# Mutating a minibinder against an MmcB-related protein

The binder covers a surface of strands and loops, bordered by helices, on an MmcB-related DNA repair protein from Alphaproteobacteria.

Target: MSATPLLTLSLSPVDGPRPETTRRITRGVARLMVDLGHAPLVEVALPNGRRADVMALGPRGEIVICEVKSSLEDYRCDRKWGDYAPFCDRFYFAVSTGFPHTVLPDEVGLIVADDFGGAILRDSGPQPLAPARRKALTIAFARLAAFRRPF

Starting 72-residue binder: SEEIERTFMKYVRLFLAFKYGMQNPGSKPSSVVIDGEKFVFSGETTLEELLKALERDEKLSKKLRKLLEEAQ

A model of the two together, with the target as the first chain:
């Protein structure tokens, strides 16, 4: 299964450099998710071949995906962010405090984040996952989380 | 220092949430969570709470007050 390679160091900083801006926003989003009671994972491979920047599991099984956009060009070049919809109940773009957020689509949630934390500026109306898909994604999330942590 | 920077960014995020809610009333959430603290968007009380929290640092408070005035 695809989760096993992630346990073996596939998420090491030495395996894949990320822009510093993306790392800072991701850290802030993850801290926000924790503040909301959600358990976050970063760089989660999905069955459709996409990789979610942040995927978080809520205490009652809500699944949230946050896609980090480090620049306007980063946003403009990604025409496939809609492909995350089948894998979450809520979807957010996450951007820096200086990002021109008005260019982002209104139907997507909006998070602003920095190295210390984040805030939801626009909530994402839920698109509830089908029960079978929620069960499968919850199991995959739990297995990935467990394999990433030795013991 | 990092403590001052952390506090400043906390209030920048709160300011942006207020600014966004004022500019987009149909899509604003009823509250926002900043560093584990919930702020409810109702009346003048939330703005007063923000300004009260900033009183201990006059330079930061003045800078954020200017930013909040620009959002109105």
């Amino acid at each position: 299964m695809s989760a096993t390679p992630l346990l073996t160091l596939s998420l090491s900083p030495v395996d894949g450099p990320r822009p510093e801006t993306t790392r800072r926003i991701t850290r802030g989003v993850a801290r926000l998710m924790v503040d909301l009671g959600h358990a976050p994972l970063v760089e989660v491979a999905l069955p459709n071949g996409r990789r979610a920047d942040v995927m978080a599991l809520g205490p009652r099984g809500e699944i949230v995906i946050c896609e980090v956009k480090s620049s306007l060009e980063d946003y403009r070049c990604d025409r496939k962010w809609g492909d995350y919809a089948p894998f979450c109940d809520r979807f957010y773009f996450a951007v820096s405090t200086g990002f021109p957020h008005t260019v982002l689509p209104d139907e997507v949630g909006l998070i602003v984040a920095d190295d210390f934390g984040g805030a939801i500026l626009r909530d994402s109306g839920p698109q509830p996952l089908a029960p079978a898909r929620r069960k499968a994604l919850t199991i995959a999330f739990a297995r990935l989380a467990a394999f990433r942590r030795p013991f | 220092s990092e403590e001052i920077e952390r506090t400043f960014m906390k209030y920048v995020r709160l300011f942006l949430a207020f600014k966004y809610g004022m500019q987009n009333p149909g899509s604003k959430p009823s509250s926002v969570v900043i560093d584990g603290e919930k702020f409810v968007f109702s009346g003048e009380t939330t703005l007063e709470e923000l300004l009260k929290a900033l009183e201990r640092d006059e330079k930061l408070s003045k800078k954020l007050r200017k930013l909040l005035e620009e959002a109105q």

All structures and changes in binding here come from computation, not experiment. Mutations are always in the binder, and each mutant is compared with the current lead, initially the starting design.

## Tyr33 and Val36

Q: Val33 touches target Leu36, and Gly36 has a backbone hydrogen bond with target Asp35. What about tyrosine in place of Val33 and valine in place of Gly36?

A: Predicted affinity decreases sharply. No reliable pose emerges; either larger residue may crowd the interface.

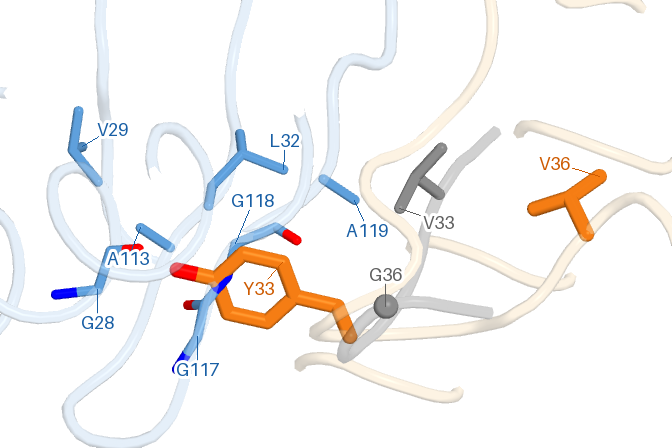
Tyr33 and Val36 overlaid on the earlier pose near target Leu32 and Ala119, with old side chains gray, new ones orange and target residues blue. These views use one predicted model apiece and draw its polar contacts as dashes; the text goes by what most predictions agree on, which may be fewer bonds.

## Glu17 and Ile32

Q: How do glutamate in place of Ala17, which grazes target Leu121, and isoleucine in place of Val32, which grazes target Ala119 and Ile120, fare?

A: Computed binding goes far down, and the pose is uncertain. Charge beside a leucine could be costly, though neither mutation is isolated.

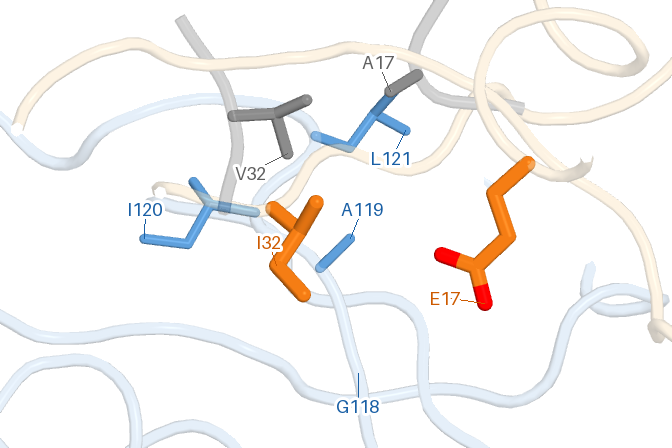
Glu17 and Ile32 with target Ala119, Ile120 and Leu121.

## His13 and Glu35

Q: Arg13 forms a salt bridge with target Asp114, while binder Asp35 lies near the target's own Asp35. What follows from histidine in place of Arg13 and glutamate in place of Asp35?

A: The pair is computed to be unfavorable, with no dependable pose. Histidine may fall short of Asp114, and glutamate retains the like charge.

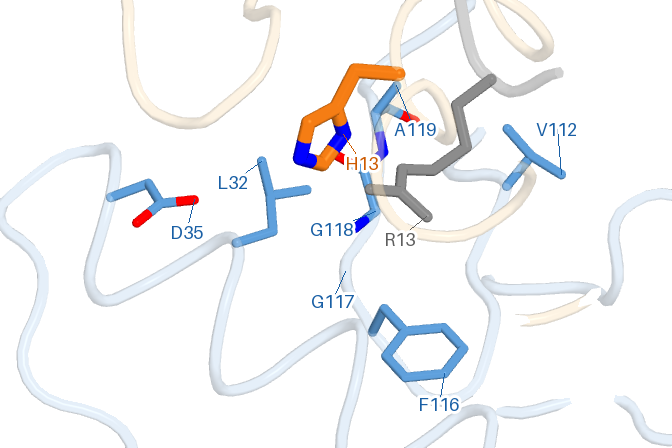
His13 overlaid on the earlier pose near target Gly117 and Gly118.

## Phe6 and His20

Q: Arg6 rests on target Phe116; Tyr20 touches target His101, Leu110 and Leu121 and hydrogen-bonds to Arg122. What about phenylalanine in place of Arg6 and histidine in place of Tyr20?

A: Predicted affinity decreases steeply, leaving the placement unclear. Histidine may be too small to span tyrosine's partners, but Phe6 could also contribute.

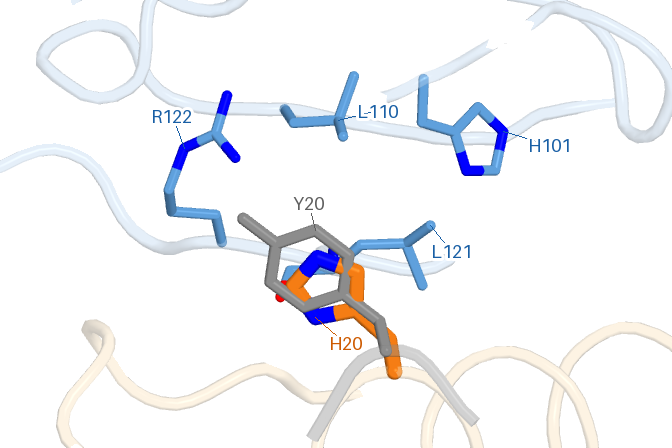
His20 with target His101, Leu110, Leu121 and Arg122.

## Ile33

Q: What does isoleucine in place of Val33, against target Leu36, do?

A: Computed binding is essentially unchanged, so the current lead stays. Isoleucine keeps the contact, and its extra carbon apparently adds little.

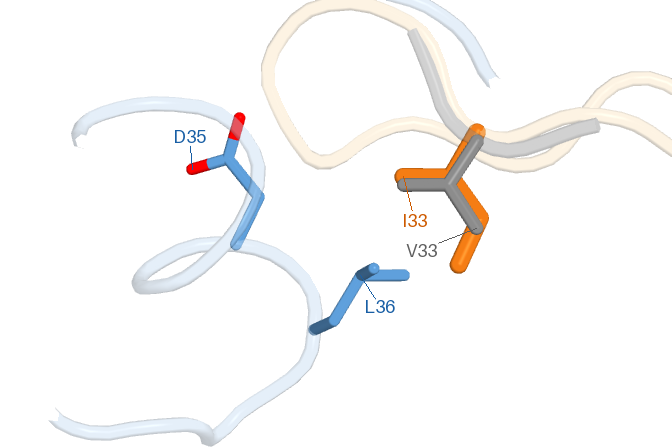
Ile33 with target Asp35 and Leu36.

## Gly13

Q: Besides its salt bridge, Arg13 lies across target Gly117 and Gly118. How does glycine in place of Arg13 fare?

A: It is computed to be strongly unfavorable, and no trustworthy pose remains. Glycine leaves nothing to cover that surface and may also loosen the binder's first helix.

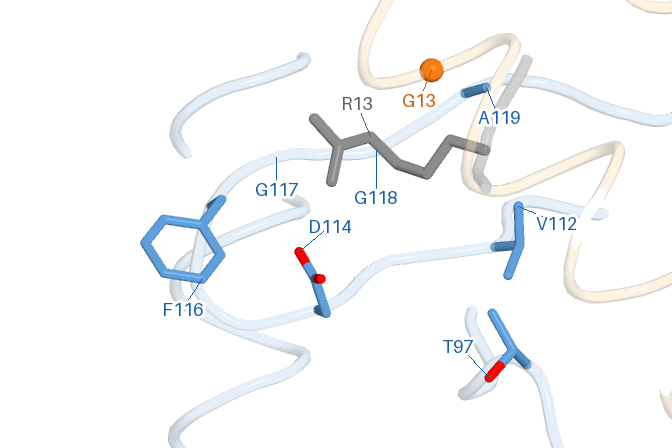
Gly13 with target Asp114, Gly117 and Gly118.

## Tyr13

Q: And tyrosine in place of Arg13, facing the same target aspartate and glycines?

A: Predicted affinity increases, making this mutant the current lead. Tyrosine covers both target glycines and hydrogen-bonds to Asp114 and to the backbones of Asp114 and Gly117. A long side chain with a polar tip seems to suffice without a charge.

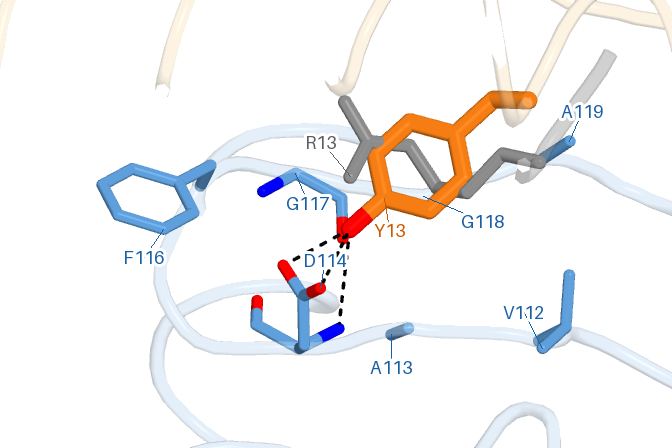
Tyr13 with target Asp114, Gly117 and Gly118.

## Asn28 and Asp33

Q: Lys28 now touches target Asp123 and hydrogen-bonds to the Gly125 backbone; Val33 touches target Asp35 and Leu36. What about asparagine in place of Lys28 and aspartate in place of Val33?

A: Computed binding goes down. Asn28 hydrogen-bonds to the target's Asp123 backbone, while Asp33 loses target Leu36 and sits beside target Asp35. Repulsion there is a plausible cause.

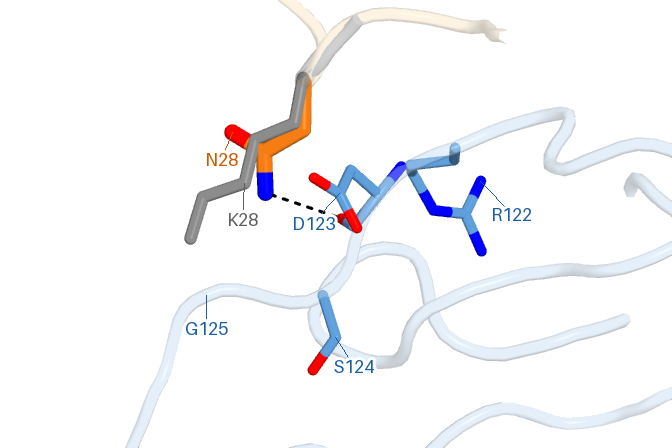
Asn28 with target Asp123, Ser124 and Gly125.

## Phe2 and Phe9

Q: Glu2 brushes target Phe116, and Met9 leans on it. What comes of phenylalanine in place of both Glu2 and Met9?

A: Predicted affinity decreases greatly, without a credible pose. Aromatic rings can stack, but these may not fit.

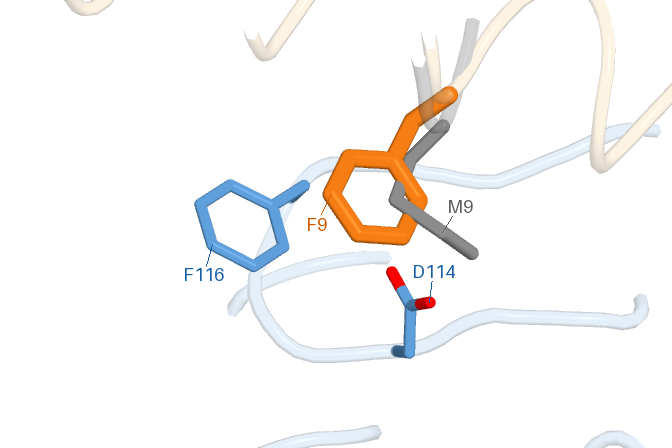
Phe9 with target Asp114 and Phe116.

## Arg13 and Ile31

Q: Tyr13 hydrogen-bonds to target Asp114 and Gly117, and Ser31 pairs backbones with target Ile120. How do arginine in place of Tyr13 and isoleucine in place of Ser31 fare?

A: The pair is computed to be favorable and becomes the current lead. Arg13 restores the salt bridge. Ile31 keeps the pairing and adds side-chain contact with target Ile120 and Asp123. It is the only difference from the starting design, so it accounts for the gain over that design, probably through nonpolar packing.

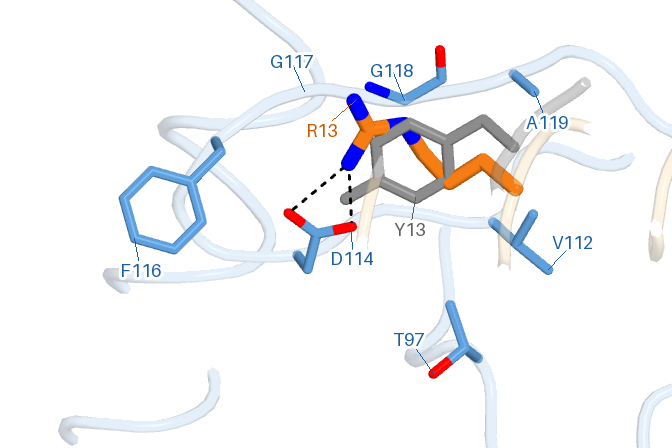
Arg13 with target Asp114, Gly117, Gly118 and Ala119.

## Leu17 and Arg28

Q: Ala17 skims target Ile120 and Leu121, and Lys28 lies along target Asp123 to Gly125. What about leucine in place of Ala17 and arginine in place of Lys28?

A: Computed binding goes down heavily, and the pose is unresolved. Both mutants enlarging Ala17 fare poorly, hinting at limited room, though each carries another mutation.

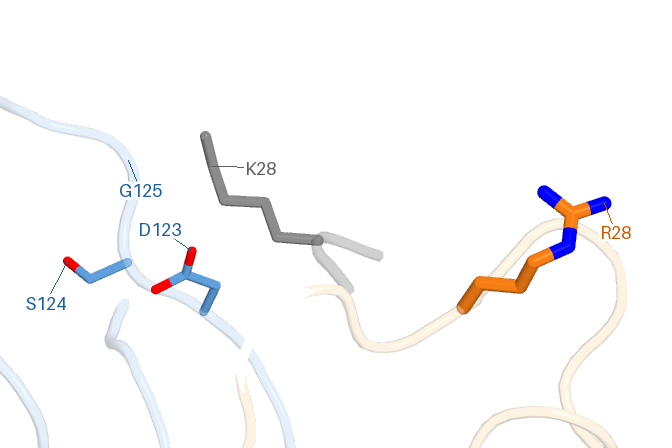
Arg28 overlaid on the earlier pose near target Asp123, Ser124 and Gly125.

## Asn28 and Leu57

Q: What happens with asparagine in place of Lys28, on that same target loop, and leucine in place of Asp57, which has no lasting target contact?

A: Predicted affinity increases greatly, and this mutant becomes the current lead. Asn28 again hydrogen-bonds to the target's Asp123 backbone. Leu57 makes no persistent contact but might stabilize the binder's second helix. Their contributions cannot be separated.

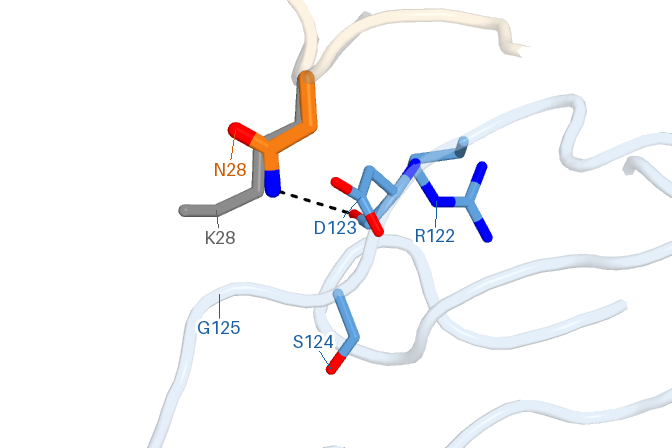
Asn28 with target Arg122, Asp123, Ser124 and Gly125.

## Gly13 and Pro31

Q: Arg13 bridges to target Asp114, and Ile31 pairs with target Ile120. What about glycine in place of Arg13 and proline in place of Ile31?

A: The combination is computed to be highly unfavorable, with no convincing pose. Gly13 alone was already costly, and proline lacks the backbone NH used in strand pairing.

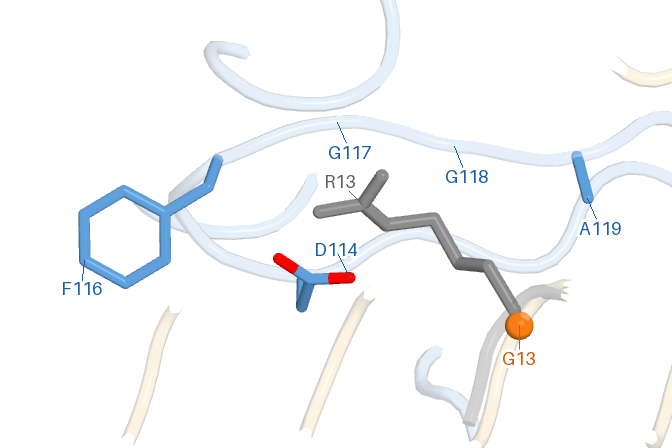
Gly13 overlaid on the earlier pose near target Asp114, Gly117 and Gly118.

## Glu9 and Phe31

Q: Met9 touches target Asp114, and Ile31 sits against target Ile120 and Asp123. How do glutamate in place of Met9 and phenylalanine in place of Ile31 fare?

A: Computed binding goes down. Phe31 keeps those contacts and reaches target Leu36, while Glu9 brings negative charge beside target Asp114. Repulsion may be responsible, although the bulkier ring could also matter.

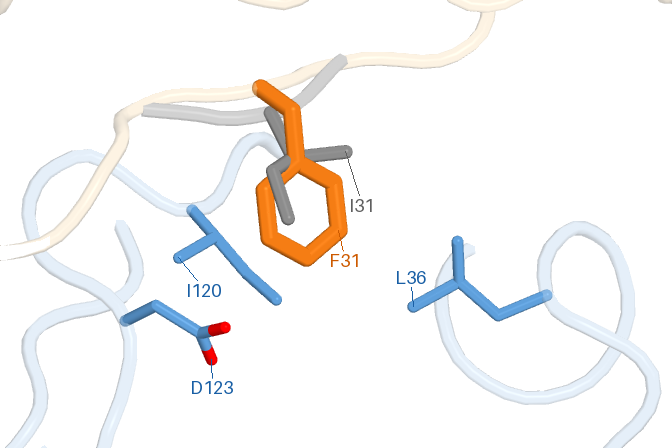
Phe31 near target Leu36, Ile120 and Asp123, with the old binder overlaid on the new pose.

## Gln16 and Glu30

Q: Leu16 rests on target Thr97, and Ser30 hydrogen-bonds to the target's Leu121 backbone. What about glutamine in place of Leu16 and glutamate in place of Ser30?

A: Predicted affinity decreases markedly, and the placement is doubtful. Glutamine may weaken nonpolar packing, and glutamate lacks serine's hydroxyl.

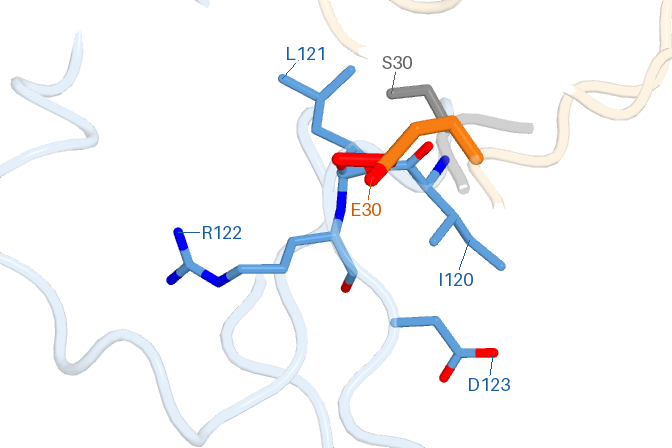
Glu30 with target Ile120, Leu121, Arg122 and Asp123.

## Lys13 and Asn30

Q: With Arg13 bridging to target Asp114 and Ser30 bonded to target Leu121, what do lysine in place of Arg13 and asparagine in place of Ser30 do?

A: Computed binding goes far down. Lysine keeps the salt bridge, but Asn30 loses serine's hydrogen bond. The bonds from binder Tyr20 to target Arg122 and binder Pro29 to target Asp123 also vanish. This suggests disturbed strand pairing, without clearing lysine.

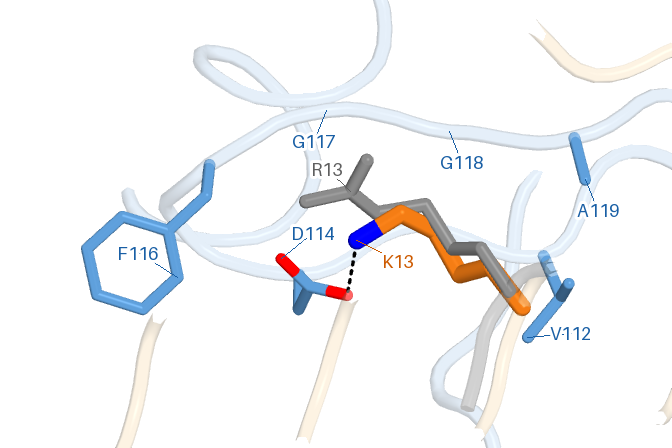
Lys13 with target Asp114, Gly117 and Gly118.

## What the target wants

The best design carries asparagine in place of Lys28, isoleucine in place of Ser31 and leucine in place of Asp57. Its predicted binding is far better than the starting design's, with a confidently modelled interface.

Final binder: SEEIERTFMKYVRLFLAFKYGMQNPGSNPSIVVIDGEKFVFSGETTLEELLKALERLEKLSKKLRKLLEEAQ

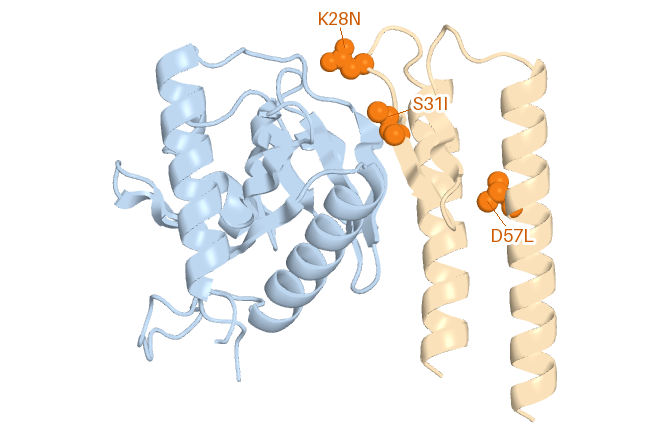
The final complex, with the target pale blue, the binder pale orange and the mutated side chains as orange spheres.

The predictions favor a binder strand paired with the target from Ile120 to Asp123, with a small hydroxyl at binder position 30, isoleucine at 31, and valine or isoleucine at 33. Asn28 and Leu57 are supported only as a pair.

On the binder's first helix, they favor a long, polar-tipped residue at 13, arginine or tyrosine, covering the target's glycines and reaching Asp114. The best design also retains Leu16 against target Thr97 and Tyr20 against target His101, Leu121 and Arg122.

Glycine at 13 is the clearest thing to avoid. Paired mutations also caution against acids facing target Asp35 or Asp114, proline in the strand, and larger residues at binder positions 17, 30 and 36.